# A Nanobody on the Helices and Loops of a DinB-like Protein

A surface that interleaves hydrophobic and charged side chains poses a double problem: a binder must cover the former without stranding the latter, which give up water when buried. The target here, a DinB-like domain-containing protein from Paenibacillus, offers such a surface, built from helices and neighbouring loops.

Target sequence: MENNRQIRSNIWNTVEDLSDMQINTRVEEGKWTIAQVLEHLYLMEKAITASMSRELNGGEIRPAEEKNFFLTLDRSRSVPAPAPLVPAEGFYTMNELKDKLGESRRTIEELLAGIPDEELAQRSFLHPVFGLMDLRQWLTFIGVHEQRHWGQIEELKMGLPPEE

Starting nanobody sequence: QVQLQESGGGLVQAGGSLRLSCTVSGRTSSGDAIGWFRQAAGKGREFVAAMFVNSGITYHTDSVKGRFTISKDSAKNTMYLQMNSLKPEDTAVYYCAHIGFDFRPGYEDESINWGQGTQVTVSS

In silico complex, binder last:
């Protein structure tokens, strides 16, 4: 969780000076806005947390082999986001996104409070690309995923037009 | 395009140490990672360790945690893999890799640029 907290803090530091208009500005055709990226992070953390909760509340003991999220990346290819994780079109406010991402983070932190890594490693669920991943790996995946999108947000910010 | 050049491989006895270097040239994006993969004879490439450019946060595969450390020297544009307490199962060709990401609505595209590889051999 320490890495995930630092990554989330870096994301907020990057966007904290932006207006609602700026985060909803489409910088490049065919790419998400900053607001849509933030919404996607919320949708991802929420979905993963829900699956973790189901596994912790009655899931089978099912360890998984170690996965590396860089492991089979010997090839370039697209990794599609499932439809529930695609952010809707429309206008998002910064306060709305702060509330959503704050709630999803509080929820996963409360869910995992007091659960040792050894117990997290005993339950798993499928990732559509990487296969069966245990809950410890899923927690790491949230951080790696947000780290990637932090870079995307930084690039989008550099592409913003000057504010009028 | 990013170009990568590895060095520092060689033969070492079990329990010994080596430091691999990777000189990185060309443009990187802040969301990219630079890392190390390895390939033992007859096996696929496996992830060893990586560092994200924008945060410096590192990730290691479990089998090398506590033994291998990834670091960088920004003045020399060089990434290092310090390998301590080496075991015969660490024997492999080690590749430096640049991991870039491109984002489209509903997709996360990855690209990997590989170095030529450097042989590390750990004798028992």
């Amino acid at each position: 969780m320490e890495n995930n907290r630092q990554i989330r803090s870096n994301i907020w530091n990057t966007v904290e000076d932006l207006s609602d208009m700026q985060i909803n500005t489409r910088v490049e055709e065919g790419k998400w806005t900053i607001a849509q990226v933030l919404e996607h992070l919320y949708l991802m953390e929420k979905a993963i947390t829900a699956s973790m909760s189901r596994e912790l509340n009655g899931g089978e003991i099912r360890p998984a082999e170690e996965k590396n999220f860089f492991l089979t990346l010997d090839r370039s290819r697209s990794v599609p986001a499932p439809a529930p994780l695609v952010p809707a079109e429309g206008f998002y406010t910064m306060n709305e996104l702060k509330d959503k991402l704050g709630e999803s983070r509080r929820t996963i932190e409360e869910l995992l409070a007091g659960i040792p890594d050894e117990e997290l490693a005993q339950r798993s669920f499928l990732h559509p690309v990487f296969g069966l991943m245990d809950l410890r790996q899923w927690l790491t995946f949230i951080g790696v995923h947000e780290q990637r999108h932090w870079g995307q947000i930084e690039e989008l910010k550099m592409g913003l037009p000057p504010e009028e | 395009q990013v170009q990568l050049q590895e060095s520092g491989g060689g033969l070492v006895q079990a329990g010994g140490s080596l430091r691999l270097s990777c000189t990185v040239s060309g443009r990187t994006s802040s969301g990219d990672a630079i890392g190390w993969f390895r390939q033992a004879a007859g096996k696929g490439r496996e992830f060893v360790a990586a560092m994200f450019v924008n945060s410096g946060i590192t990730y290691h595969t479990d089998s090398v945690k506590g033994r291998f450390t990834i670091s960088k020297d920004s003045a020399k544009n060089t990434m290092y893999l310090q390998m301590n307490s080496l075991k015969p199962e660490d024997t492999a060709v080690y590749y430096c890799a640049h991991i870039g990401f491109d984002f489209r609505p509903g997709y996360e595209d990855e690209s990997i640029n590989w170095g030529q590889g450097t042989q590390v051999t750990v004798s028992s």

Residues are numbered sequentially along each chain, rather than by an antibody scheme. All structures are predictions, and every change in binding is computed from them, not measured. Each step mutates the running best and is compared with it.

At the outset, the nanobody's framework and complementarity-determining regions (CDRs) surround target F70. CDR2 lies against the target's helices, while CDR3 reaches from target R148 to the loop containing target S78 to A81.

## Around target F70 and the adjoining helices

The first step is A33L in CDR1, where the alanine rests against target F70. The modelled interaction gets weaker, and the starting design remains the running best. Leucine still meets F70, but binder A50 and F52 lose their contacts with that ring. The larger side chain probably crowds a pocket that several residues share.

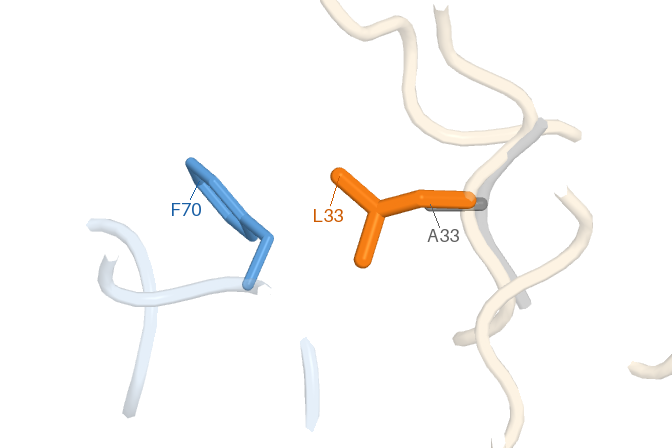
A33L is shown beside target F70, with the old side chain gray, the new one orange and target residues blue. Only one of the repeated predictions is pictured each time, with dashes for its possible hydrogen bonds; only those that persist from model to model count as bonds in the text.

The next step combines Y59A in CDR2 with D102E in CDR3. The tyrosine covers target T140 and V144, and the aspartate forms a salt bridge with target K31. Predicted affinity falls sharply, and the pair is dropped. The model finds no reliable placement for this variant. Removing a ring seems more disruptive than lengthening an acid, although the two effects are not separated.

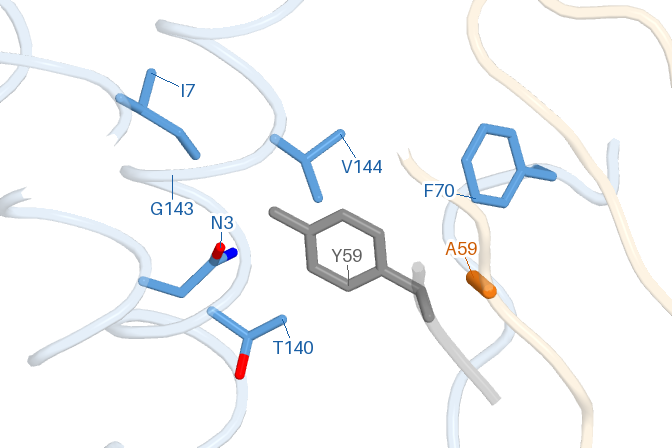
Y59A is shown with target F70, T140 and V144.

N54R and P105G follow. Binder N54 hydrogen-bonds to target Q147 and E154 and leans on target W150, while binder P105 sits against target G30, K31 and W32. The modelled interface improves, making this the running best. Arginine keeps the W150 contact and forms a salt bridge with E154; glycine makes a backbone hydrogen bond with G30. Charge pairing and the backbone NH that proline lacks may both help, evidently outweighing lost hydrogen bonds from binder R104 to target S78 and from binder E108 to target H145 and H149.

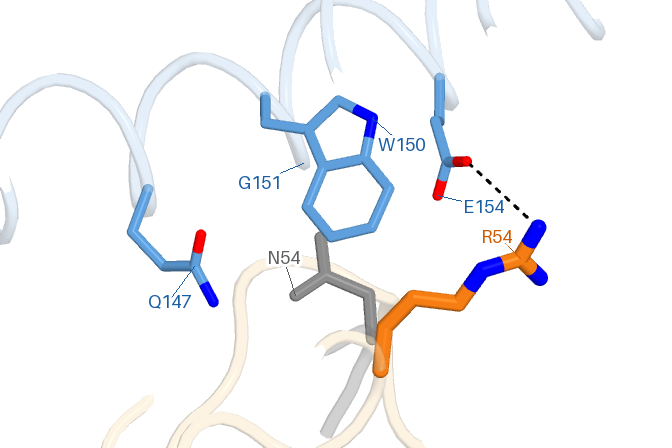
N54R is shown with target Q147, W150 and E154.

S30H alters a CDR1 serine that hydrogen-bonds to target E154, and Y59F a tyrosine now touching target F70, T140 and V144. Predicted affinity is lower, so neither is kept. Histidine reaches target Q147, W150 and E154, but binder R54 loses its salt bridge and binder S29 its hydrogen bond to target E155. Phenylalanine retains only T140 and V144. Competition for E154 could be responsible, as could the missing tyrosine hydroxyl.

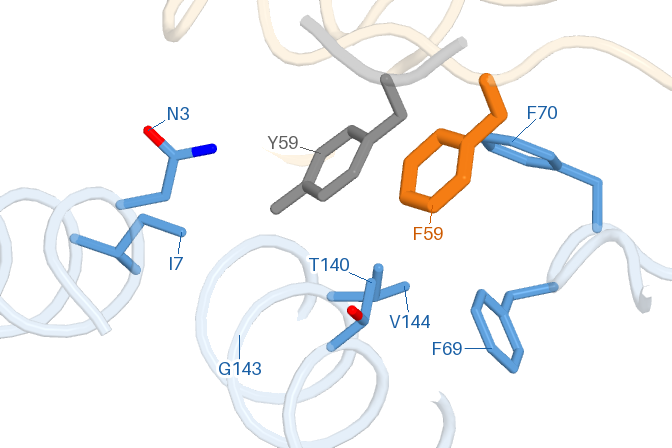
Y59F is shown with target F70, T140 and V144.

F52T, R54V and F101K come together. Binder F52 spans target F70, V144 and Q147, binder R54 engages target W150 and E154, and binder F101 lies against target R148. The modelled interaction gets much weaker, with no dependable bound structure, and the set is discarded. Two rings and a salt bridge go at once, and a lysine arrives near an arginine, so there are several plausible causes.

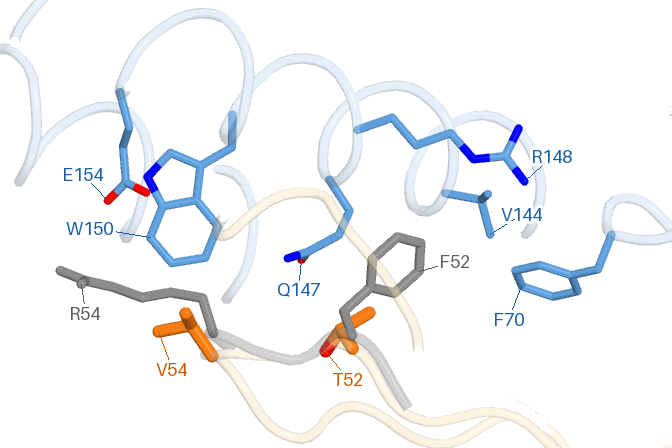
F52T and R54V are shown with target F70, V144, Q147, W150 and E154.

## The flanks of target R148

In CDR3, Y107S changes a ring resting on target P80, and E110I a glutamate that only grazes target R75. Predicted affinity is essentially unchanged, and the running best stands. Serine brushes target S78 to P80, while isoleucine lightly meets target F70 and R148. Either both mutations matter little or their effects cancel.

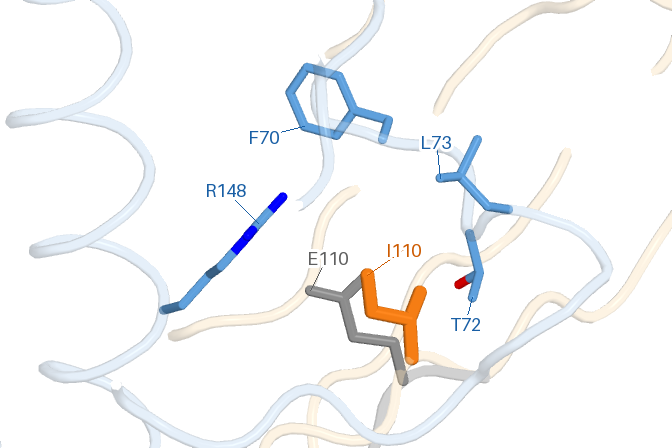
E110I is shown with target F70, T72, L73 and R148.

The following step joins G31T, R54I and I112Y. Binder G31 lies loosely by target Q147, R148 and G151, and binder I112 by target F70, L71 and R75; binder R54 holds target W150 and E154. The modelled interface deteriorates severely, and all three are set aside. No trustworthy complex emerges. Losing the arginine's charge is one candidate cause, and added bulk at the other two positions is another.

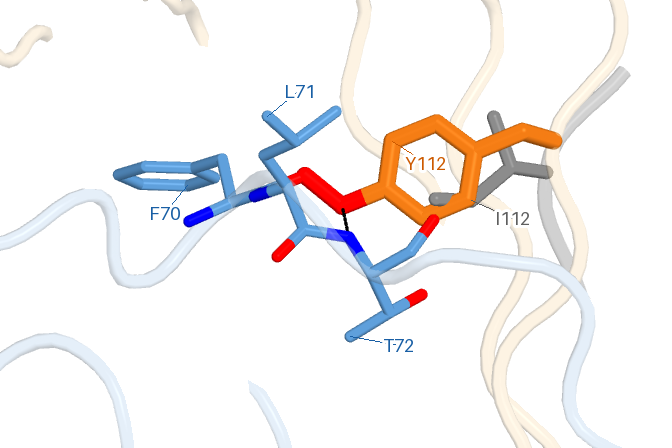
I112Y is shown with target F70, L71 and T72.

F101L, made alone, replaces the binder ring lying against target R148. Predicted affinity falls, so phenylalanine stays. Leucine still touches R148, and binder R54 even gains packing against target E154, so the contacts do not explain the loss. A flat ring may suit the arginine's guanidinium group better than leucine does.

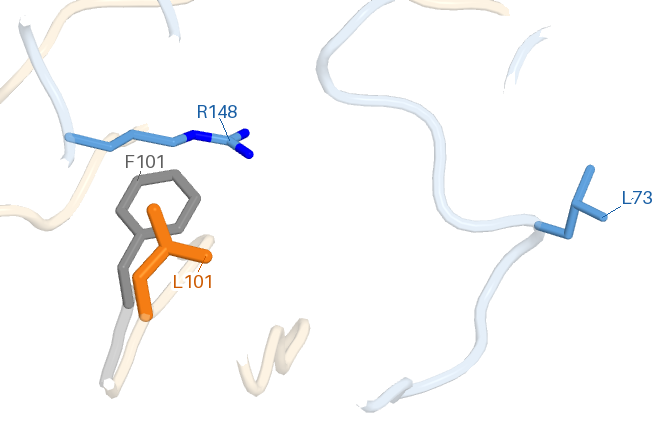
F101L is shown with target L73 and R148.

G31Q places a side chain where binder G31 skims target Q147, R148 and G151. It comes with S111T, at a serine with no lasting target contact. The modelled interaction gets weaker, and the pair is not retained. Glutamine meets G151 and hydrogen-bonds to target E155, while threonine touches target S76. These gains leave the result unexplained, though CDR1 may need glycine's backbone freedom.

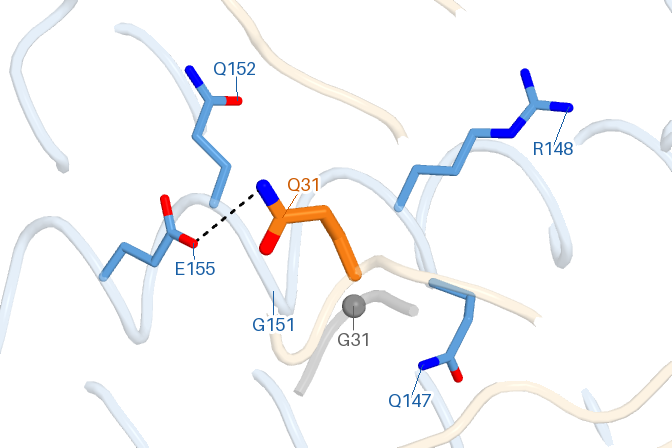
G31Q is shown with target Q147, R148, G151 and E155.

## CDR3 along the target loop

Y107Q and E108S alter neighbouring binder residues. The tyrosine rests on target P80; the glutamate makes a backbone hydrogen bond with target V79 and a salt bridge with target R148. Predicted affinity holds about level, and the running best is unchanged. Glutamine lies against target S78 and P80, and serine keeps the backbone bond without the salt bridge. That ion pair may barely repay the cost of shedding water.

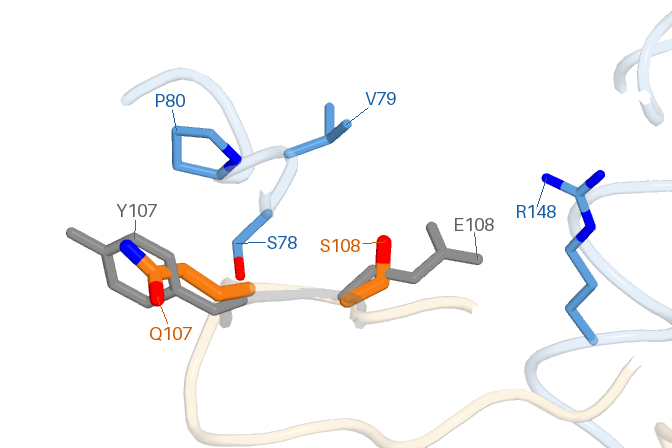
Y107Q and E108S are shown with target S78, V79, P80 and R148.

S111G and I112S trim two binder residues: a serine without a persistent partner and an isoleucine at the fringe of target F70, L71 and R75. The modelled interface deteriorates, so both are dropped. Glycine makes no stable contact and the new serine only brushes F70. Further along, binder E108 loses its bonds to target V79 and R148, suggesting that these residues help hold CDR3 in shape.

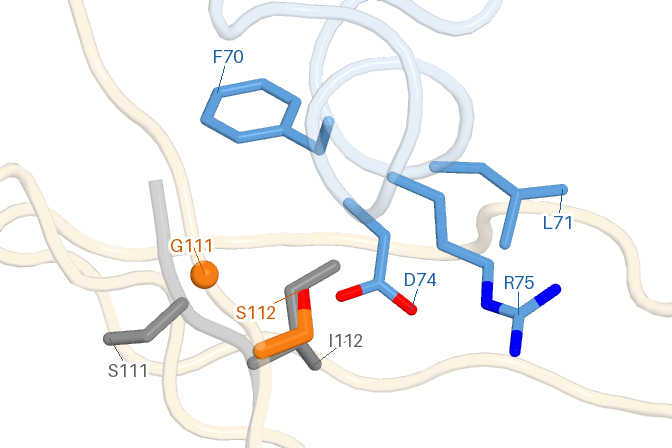
S111G and I112S are shown with target F70, L71, D74 and R75.

E108T changes only the binder glutamate linked to target V79 and R148. The modelled interaction is about as strong as before, and E108 stays. Threonine preserves the backbone bond to V79 and forgoes the salt bridge. As an isolated mutation, it gives firmer evidence that this charge is dispensable here.

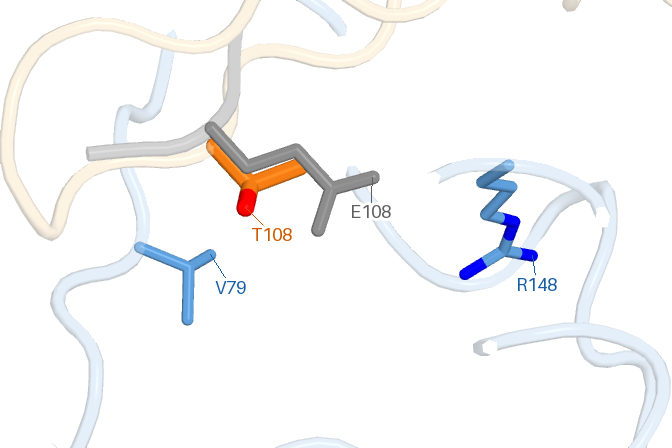
E108T is shown with target V79 and R148.

F101W, F103L and Y107Q exchange three CDR3 rings. Binder F101 touches target R148, binder F103 covers target R148, H149 and Q152, and binder Y107 meets target P80. Predicted affinity hardly moves, and the set is not adopted. Tryptophan extends to target F70, leucine keeps its predecessor's partners and adds a backbone hydrogen bond to Q152, and glutamine touches target S78 and P80. Elsewhere, binder Y59 gains a hydrogen bond to target Q147, while binder S29 loses one to target E155. Similar surface coverage may explain the similar result.

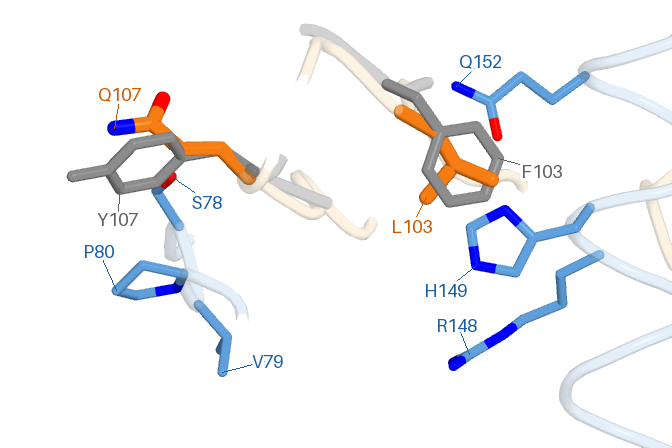
F103L and Y107Q are shown with target S78, P80, R148, H149 and Q152.

## The helix face and its neighbouring loops

Y59Q is a single mutation of the binder tyrosine that bridges target F70, T140 and V144. Predicted affinity is far lower, and tyrosine is retained. The model cannot settle on a convincing complex. A flexible amide probably cannot replace a broad ring on this largely nonpolar patch. This fits the earlier large loss involving alanine and the milder one involving phenylalanine.

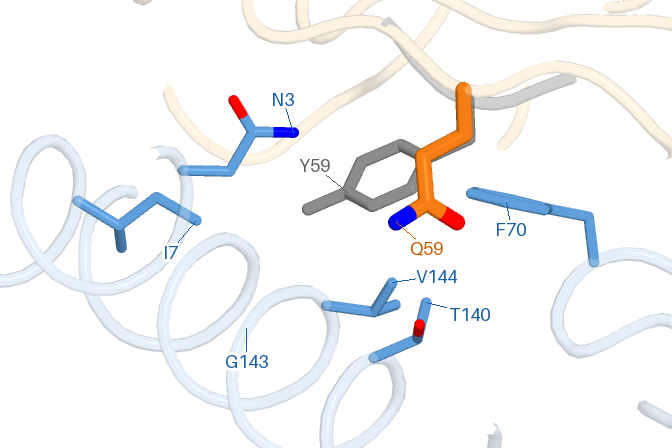
Y59Q is laid onto the earlier design's pose, with target F70, T140 and V144.

G106A adds a methyl group to a binder residue whose backbone hydrogen-bonds to that of target A81. Predicted affinity rises, and the variant becomes the running best. The A81 bond persists, while binder E108 loses its backbone bond to target V79. No new contact accounts for the gain; alanine may restrain the consecutive glycines at binder positions 105 and 106 in a useful shape.

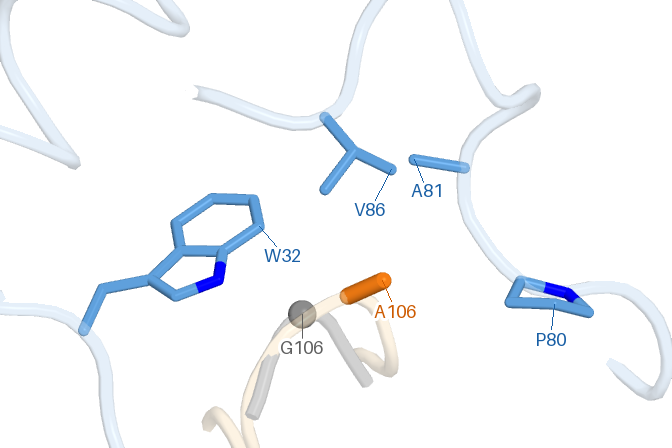
G106A is shown with target W32, P80, A81 and V86.

Y59V, D109S and E110K are made together. Binder Y59 covers target F70, T140 and V144, binder D109 has no consistent partner, and binder E110 now lies against target T72 and hydrogen-bonds to it. The modelled interaction gets weaker, and none is carried forward. Valine keeps only F70, serine grazes target S78, and lysine skims target F69, T72 and L73. Binder I57 loses target Q6, although binder S30 and E108 gain contacts with target Q147 and R148, respectively. Reduced coverage of the helix is a likely cost, perhaps compounded by losing the bonds to T72.

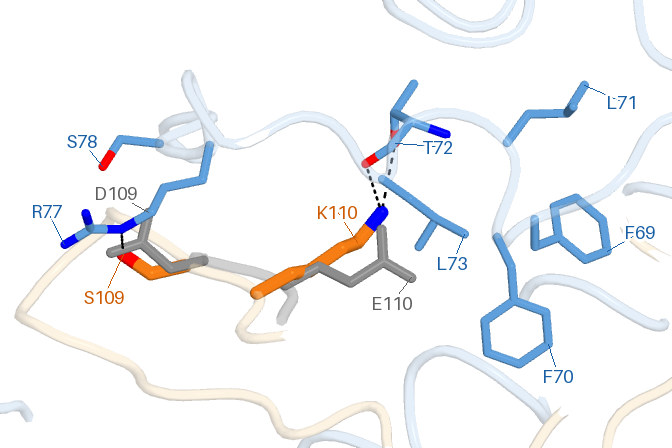
D109S and E110K are shown with target F69, T72, L73 and S78.

F101T, E110L and S111T all lie in CDR3. Binder F101 rests on target R148, binder E110 is bonded to target T72, and binder S111 makes no regular contact. Predicted affinity is higher, giving a new running best. Leucine settles against target F70 and R148, while T101 only brushes R148 and T111 has no settled partner. Binder Y107 gains target V79, and binder E108 trades its R148 salt bridge for hydrogen bonds to target H145 and H149. Binder S30 loses packing against target E154.

Leucine may take over the covering of R148, which would explain why the ring at 101 can go here but not in F101L alone. Isoleucine at 110 made only light contact earlier, so shape or context seems to matter. None of the three mutations can be credited individually.

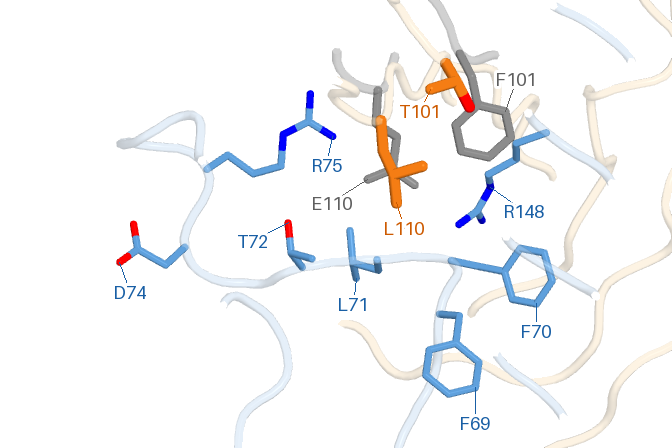
F101T and E110L are shown with target F70, T72 and R148.

## The interface as a whole

This last variant is the overall best, carrying N54R, F101T, P105G, G106A, E110L and S111T. Its predicted affinity is far higher than the starting design's, and its interface is modelled with confidence.

Final nanobody sequence: QVQLQESGGGLVQAGGSLRLSCTVSGRTSSGDAIGWFRQAAGKGREFVAAMFVRSGITYHTDSVKGRFTISKDSAKNTMYLQMNSLKPEDTAVYYCAHIGTDFRGAYEDLTINWGQGTQVTVSS

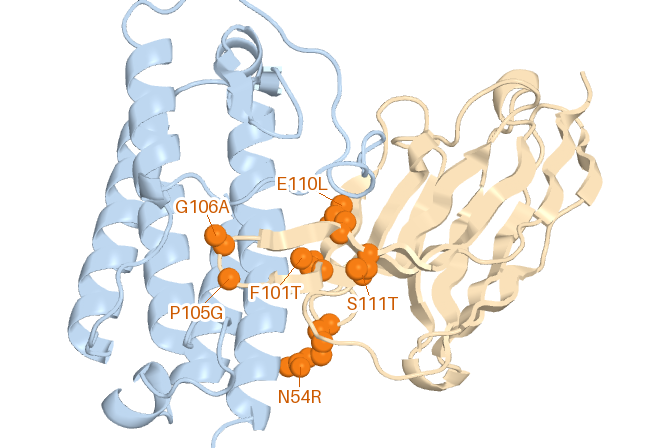
The final complex is shown with the target pale blue, the binder pale orange and the side chains that differ from the start as orange spheres.

The predictions favor a close hydrophobic enclosure of target F70, formed by binder A33, F37, F47, A50, F52, Y59, I99 and L110. Position 33 appears to need a small side chain, and position 59 a tyrosine that also covers target T140 and V144. Beside target W150 and E154, they favor arginine at binder position 54, with small residues at 30 and 31, although that evidence comes from combined mutations.

In CDR3, the predictions favor hydrophobic cover for target R148, supplied by binder F103 and L110, and backbone bonds from binder G105 and A106 to target G30 and A81. Binder positions 107 and 108 tolerate several polar side chains. The changes to avoid are crowding target F70, removing the ring at binder 59, giving up the charge at 54, trimming 111 and 112 together, and uncovering target R148 without a replacement.